Scientist: Which surface of the target does this nanobody cover? The target is a single-stranded DNA-binding protein from Flavobacteriales.

Target sequence: MDIIGNIYSREAAEQKTETFRVQKFMLDASYFDNYTQTNRENFLKMQVKNAGIEKLAAIPDGSRVKVFFSIDGGFYDKGDGTKGHAQNLSAFNFEVIKLAENKPATPAAPAPQETDF

Starting nanobody: EVQLVESGGGLVQPGGSLRLSCAASDYTFRINLMGWYRQAPGKGREFVAAISSDGQRGYADSVKGRFTISRDNSKNTVYLQMNSLRAEDTAVYYCAAWLGRGVGFDYWGQGTQVTVSS

Computed backbone of the complex, before any changes:
Amino acid sequence: MDIIGNIYSREAAEQKTETFRVQKFMLDASYFDNYTQTNRENFLKMQVKNAGIEKLAAIPDGSRVKVFFSIDGGFYDKGDGTKGHAQNLSAFNFEVIKLAENKPATPAAPAPQETDF
Amino acid sequence: EVQLVESGGGLVQPGGSLRLSCAASDYTFRINLMGWYRQAPGKGREFVAAISSDGQRGYADSVKGRFTISRDNSKNTVYLQMNSLRAEDTAVYYCAAWLGRGVGFDYWGQGTQVTVSS
């Protein structure tokens, strides 16, 4: 599966085990709906794993990319005899459409904003 | 297959300069992004700089203002000009290339040593 959007923000990479790292990022996949003639917000929290973290490091916030991803889902034991469920959008490759020119790191935004900084 | 060959590493004093080169041989795929990574002993490989096929550039915060990435399209070569070098810049520097064709290919050079020492 693939989707086009702008890298909006990223979290710090997390070491989950000795051999497994993950990094969450937000993709602004907002689009113009030609049928309704309106802008539709679409902000997707995605993740990269292991070597994908190195690829994401080369792509500054604000860059426009095609993200190649899979949807991962699974049950896990909650420790009380019941199961939880988790699902993630896992990016495994990127095509850079437009690399943002280097600028200061963007602070993590709590929500999409109408005003630019 | 794209093969990446780095050159230009060496020993330099703090405050000095080096210029790294990375030549892409036998160019059979469009390269979407080329860049430099570095790995110091006992540390993970970290991003340094990248240049897109249309010449847009990105840098890690730790090197911004000191390092400049550039590209010679006629030679399929990417350069990293490293100025005001510091001891913490000591690492093996790797060239990398990514293709932009919906199926990602990763190509890495063998690395070139940069040592900054008084």

Colleague: It covers a short helical stretch, the neighbouring strands and a loop near the C-terminus. All structures and binding outcomes here are computational predictions, and none is measured. Numbering runs sequentially along each chain, with no antibody scheme.

At the target's helix, binder Y37 hydrogen-bonds to the backbone of E54, and binder R45 forms a salt bridge with its side chain. Binder F47 rests against target A57 and A58, while binder W98 and D106 meet target K55. Farther along, binder N32 holds target V96, and binder L33, S52 and Q56 surround target L99.

Scientist: How does the binder mutant A50I/Q56Y/G102W compare with its parent, the best design so far?

Colleague: It ranks far worse, and the complex can't be placed reliably. In the parent, Q56 hydrogen-bonds to the backbone of target L99, A50 grazes target A58 and L99, and G102 is close to target F68. Each replacement adds bulk, so crowding is plausible, but none can be singled out.

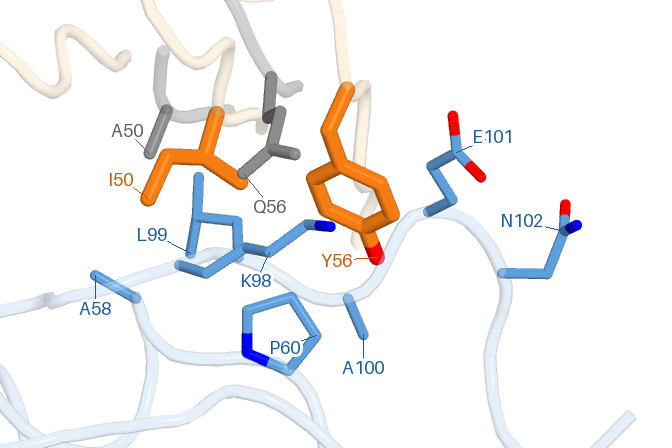
Binder Q56Y and A50I near target A58, K98 and L99, with old side chains gray, new ones orange and target residues blue. In every panel, a dashed line is a polar contact in that particular model; the discussion ignores those that don't recur across predictions.

Scientist: What about R57T/G100S/V103A?

Colleague: That scores below the parent, with no dependable binding geometry. The original residues make only faint contacts: R57 with the target loop from L99 to N102, G100 with target E95, and V103 with target N93. Such light contacts don't explain the decline.

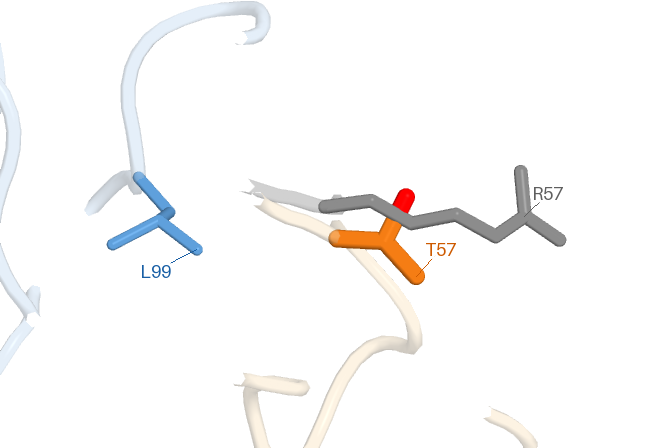
Binder R57T beside target L99.

Scientist: And Y59V/G102N/D106N?

Colleague: It is predicted to be very damaging, and its placement is uncertain. Asparagine lacks the charge that lets binder D106 pair with target K55, which may matter. The mutant also puts a polar group near target F68 and alters binder Y59, whose backbone bonds to target N102. The starting design remains the parent.

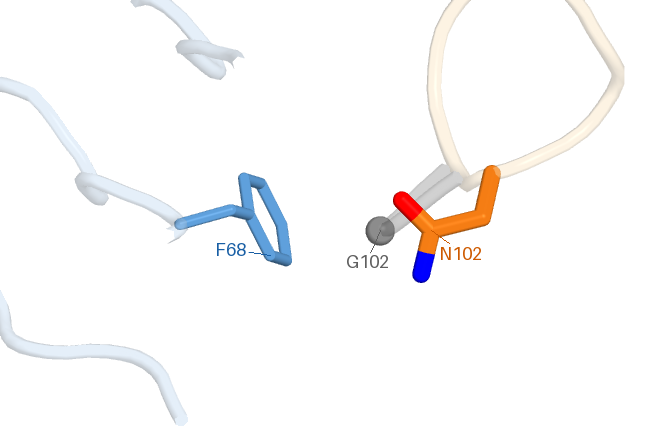
Binder G102N near target F68, with the mutant laid onto the parent's pose.

Scientist: What happens with G58N/G102F/V103A?

Colleague: This is computed to be favorable and becomes the parent. Two glycines that hardly reach the target give way to side chains that do. In CDR2, N58 hydrogen-bonds to the backbone of target A58 and lies against target P60 and L99. In CDR3, F102 meets target F68 and F92, an aromatic patch that should suit a nonpolar ring. Binder A103 has no lasting contact, while the backbone of binder G104 gains a hydrogen bond to target N93. Both new side chains could contribute.

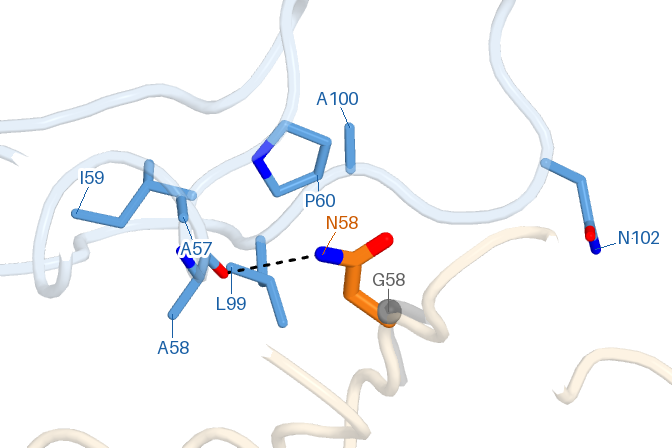
Binder G58N among target A58, P60 and L99.

Scientist: How does R57T/R101G fare on that background?

Colleague: It ranks better, and both replacements carry forward. T57 only skims the target loop, much as arginine does. Binder G101 keeps the backbone hydrogen bond to target N93 and adds one to target E95, although binder G104 loses its bond to N93. Glycine's flexibility may let CDR3 line up more closely with the target strand.

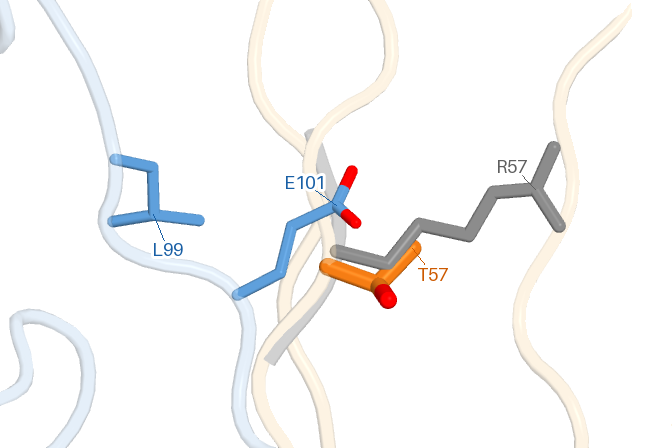
Binder R57T near target L99 and E101.

Scientist: What does A50L/G55A/T57I do?

Colleague: The calculation strongly disfavors it. L50 presses against target A58, A55 stays clear of the target, and I57 just reaches target L99. Elsewhere, binder L33 moves from target L99 to V96, binder N32 loses its nonpolar contact with target E95 and V96, and binder F102 reaches target M1 and D2. The added bulk may shift the binder out of its preferred seat.

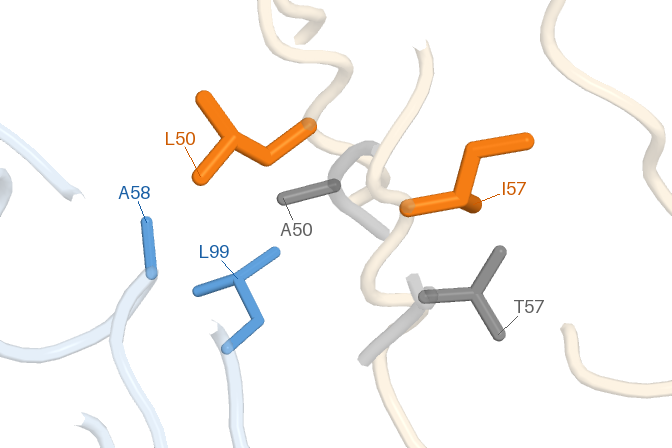
Binder T57I and A50L beside target A58 and L99.

Scientist: And S52L/Q56E?

Colleague: It is computed to be unfavorable, despite some new contacts. E56 touches target K98 and L99 and hydrogen-bonds to the L99 backbone, and binder W98 reaches target A58. However, L52 sits against target V96 instead of L99, and binder L33 also leaves L99. Uncovering that leucine may outweigh the gains.

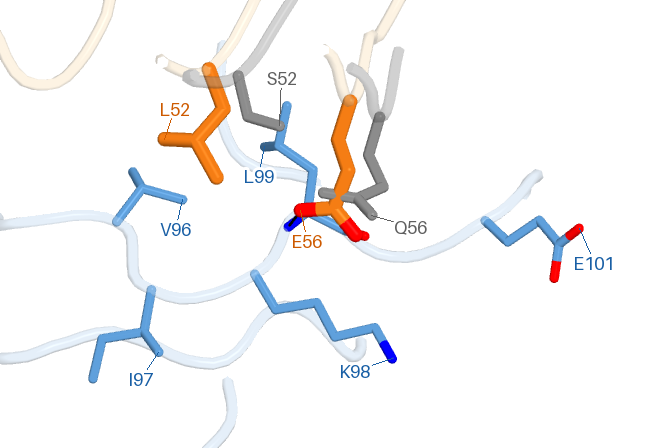
Binder Q56E and S52L along target V96, K98 and L99.

Scientist: What is the prediction for L33I/S52R/G101S?

Colleague: It scores far below the parent and yields no trustworthy arrangement. L33 and S52 both contact target L99 in the parent, and a long, charged arginine may fit poorly there. Serine could also disturb the backbone bonds from binder G101 to target N93 and E95.

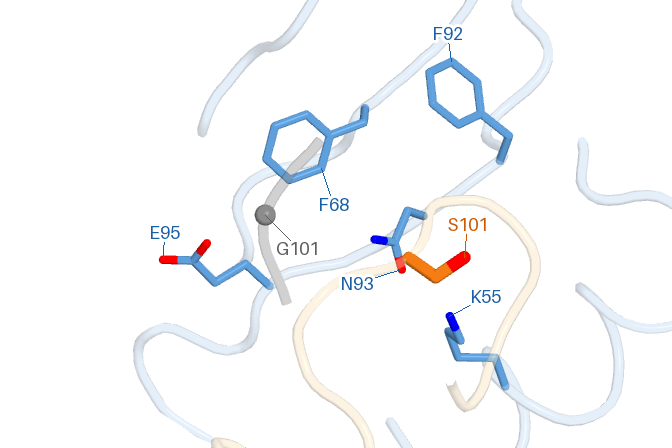
Binder G101S near target N93 and E95, with the mutant superimposed on the parent's pose.

Scientist: How about N32L/G55Y/G100M?

Colleague: That is predicted to be highly damaging, leaving the binder's position unresolved. The parent's N32, in CDR1, lies against target E95 and V96 and hydrogen-bonds to the V96 backbone, which a leucine side chain cannot do. Large residues also replace G55, which has no regular target contact, and G100, which skirts the target strand. Any of these could be responsible.

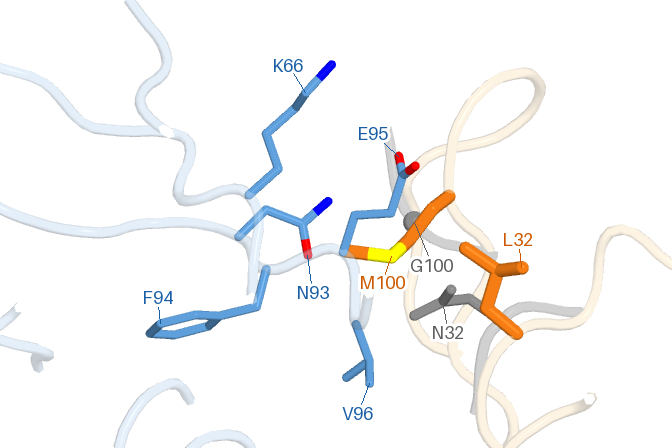
Binder N32L and G100M along target N93 to V96, with the mutant laid onto the parent's pose.

Scientist: Where does Q56G/G100A/F102P land?

Colleague: It is predicted to be tolerated, about level with the parent, which stays. A100 gains contact with target E95. P102 keeps target F68 but loses F92, and G56 scarcely reaches target L99. Binder L33 shifts from target L99 to V96, and the salt bridges to target E54 and K55 disappear. The contacts don't explain why so many losses cost so little.

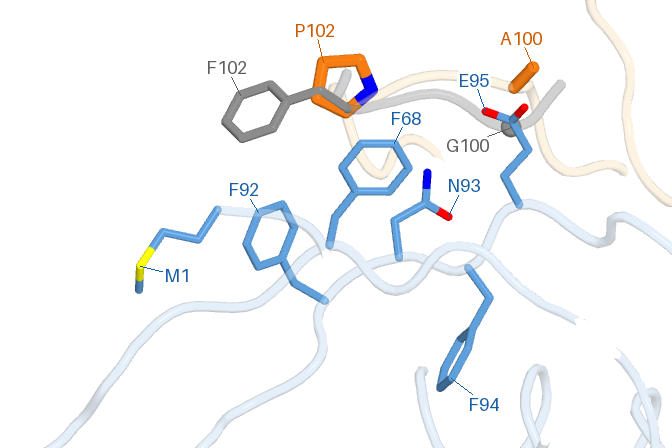
Binder F102P and G100A near target F68, F92 and E95.

Scientist: And A50P/G100D?

Colleague: It ranks much worse, without a credible model of the complex. Proline may distort the binder strand facing target A58 and L99, and aspartate brings a negative charge close to target E95. Either is a plausible cause.

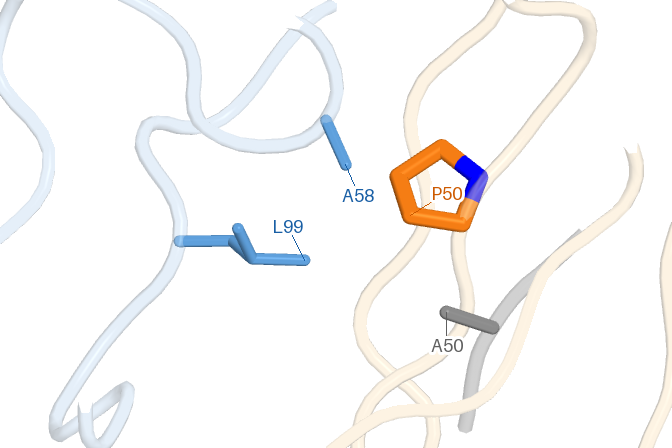
Binder A50P near target A58 and L99.

Scientist: What comes of Y59S/W98F/G100A?

Colleague: It is predicted to be advantageous and takes over as the parent. The methyl group of A100 rests against target E95, where glycine makes only glancing contact. F98 meets target K55 as tryptophan does, so a smaller ring seems sufficient beside the lysine. S59 gives up the backbone bond to target N102, while binder R45 regains close contact with target E54. G100A also appears in a neutral mutant, and none of the three can be credited alone.

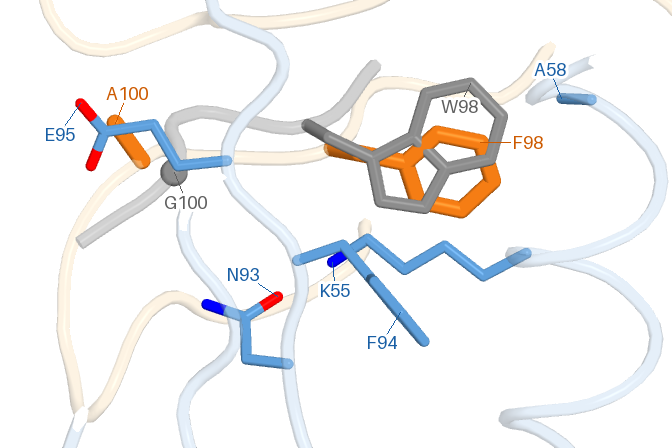
Binder G100A and W98F near target E95 and K55.

Scientist: How does N32L/F98Y/G104D compare?

Colleague: It is strongly disfavored by the calculation, and no reliable pose emerges. Leucine again removes the amide facing target V96. Tyrosine adds a hydroxyl near target K55, and aspartate adds charge where binder G104 brushes target N93. N32L is now shared by two poor mutants, which is suggestive but not conclusive.

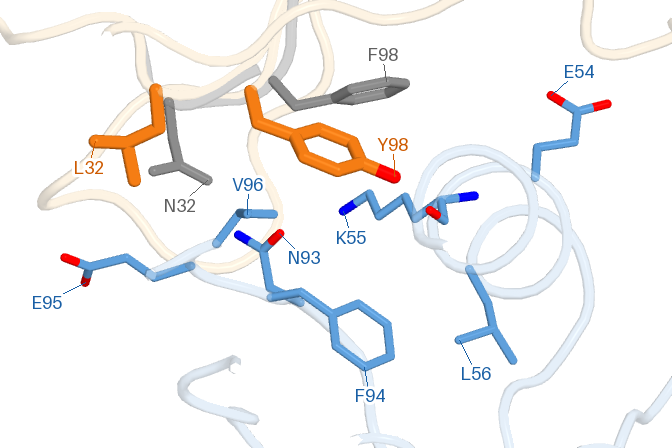
Binder N32L and F98Y near target V96 and K55.

Scientist: What about A50R/F102Q/G104A?

Colleague: It scores well below the parent, and its docking is uncertain. Arginine may be too large for the space near target A58 and L99. Glutamine removes the ring that meets target F68 and F92, and alanine may restrict the CDR3 backbone near target N93.

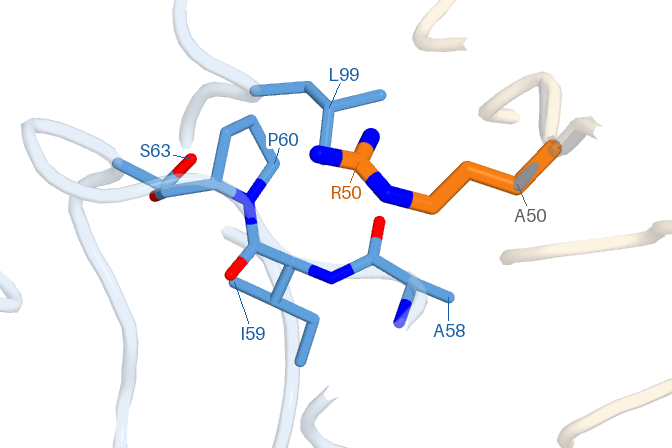
Binder A50R near target A58, P60 and L99, with the mutant superimposed on the parent's pose.

Scientist: And N32P/F102T?

Colleague: This is computed to be very unfavorable. P32 loses hold of target E95 and V96, and T102 touches target F68 but not F92. Hydrogen bonds also disappear between binder N58 and target A58 and between binder G101 and target E95, and binder R45 sits less closely against target E54. The interface appears to loosen well beyond the replaced residues.

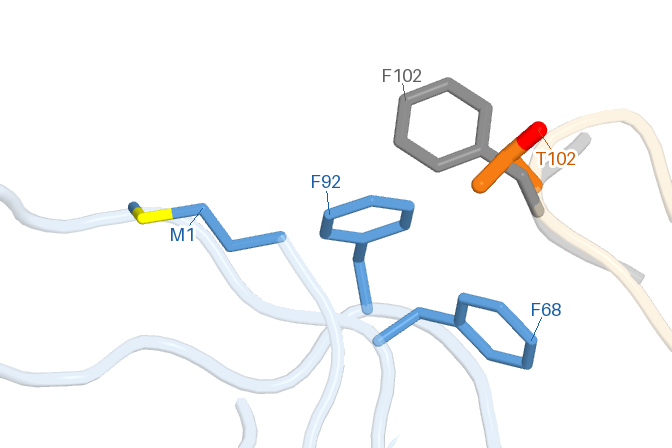
Binder F102T beside target F68 and F92.

Scientist: What does N32A/S52V/A100N give?

Colleague: The calculation finds it roughly neutral, so the parent is kept. A32 loses its target contacts, and both salt bridges to the target helix go. In exchange, V52 touches target V96 and L99, while N100 stays against target E95. Binder L33 reaches target A58, binder Q56 bonds to the backbone of target I97, and the backbone of binder L99 bonds to target N93. These gains may offset the losses, so N32 isn't indispensable.

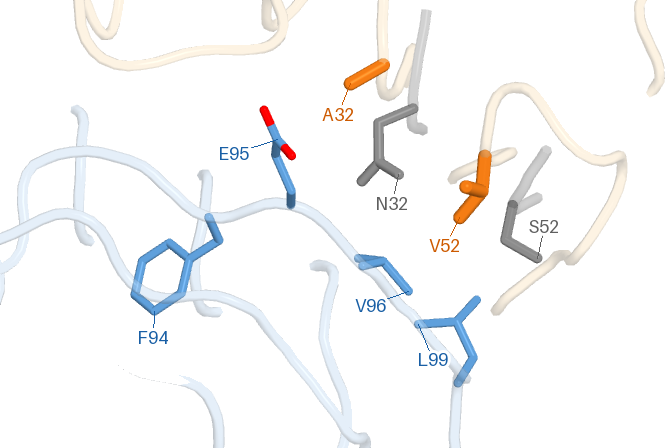
Binder N32A and S52V near target E95, V96 and L99.

Scientist: How about Q56F/N58K/G101F?

Colleague: It ranks far worse, with no well-defined complex. In the parent, Q56 and N58 hydrogen-bond to the backbones of target L99 and A58, and G101 bonds to target N93 and E95. The replacements remove both amides and put a ring into a close backbone pairing, so several anchors may fail together.

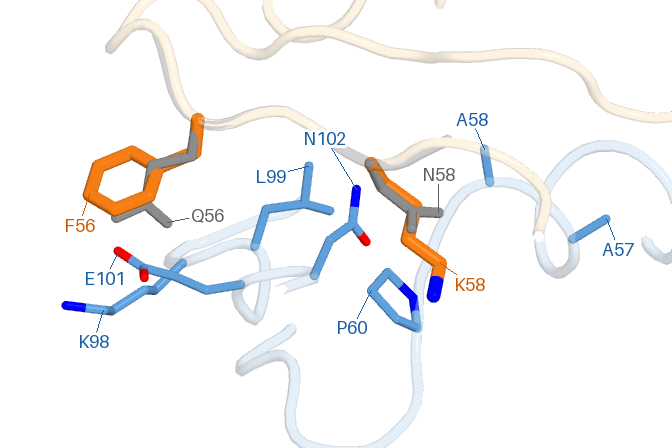
Binder N58K and Q56F near target A58, P60, K98 and L99, with the mutant laid onto the parent's pose.

Scientist: Which design is best overall?

Colleague: The one carrying R57T/G58N/Y59S/W98F/G100A/R101G/G102F/V103A. It ranks far better than the start, and its interface is predicted with confidence.

Final nanobody: EVQLVESGGGLVQPGGSLRLSCAASDYTFRINLMGWYRQAPGKGREFVAAISSDGQTNSADSVKGRFTISRDNSKNTVYLQMNSLRAEDTAVYYCAAFLAGFAGFDYWGQGTQVTVSS

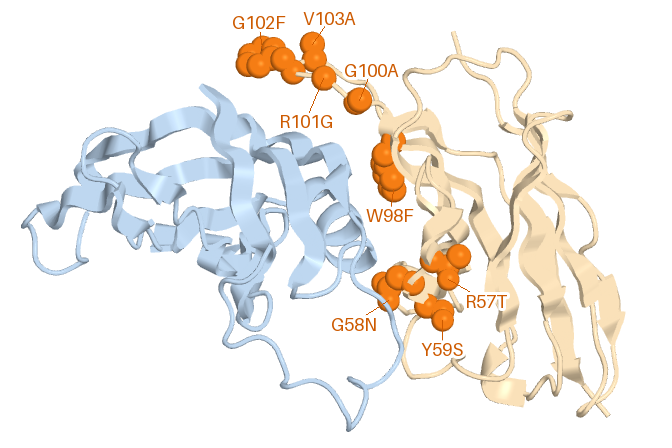
The final complex, with the target pale blue, the binder pale orange and the side chains that differ from the start as orange spheres.

Scientist: So what does this target want from a binder?

Colleague: The predictions favor a phenylalanine at binder position 102 against target F68 and F92, preceded by a small A100 and a flexible G101 along target N93 to E95. They favor amides at binder positions 32, 56 and 58, bonding to the backbones of target V96, L99 and A58, and a small S52 beside target L99. At the target helix, the best design keeps binder Y37 and R45 on E54, F47 on A57 and A58, and F98 and D106 on K55. The salt bridges and the amides at 32 and 56 can be lost in neutral mutants, so they look negotiable.

The calculation disfavors mutants that replace binder A50 with larger residues or proline, put leucine or proline at 32, give side chains back to G101 or add them at G104, or place polar residues or tryptophan at 102. Every replacement comes with others, so these are patterns across mutants, not proven effects of single residues.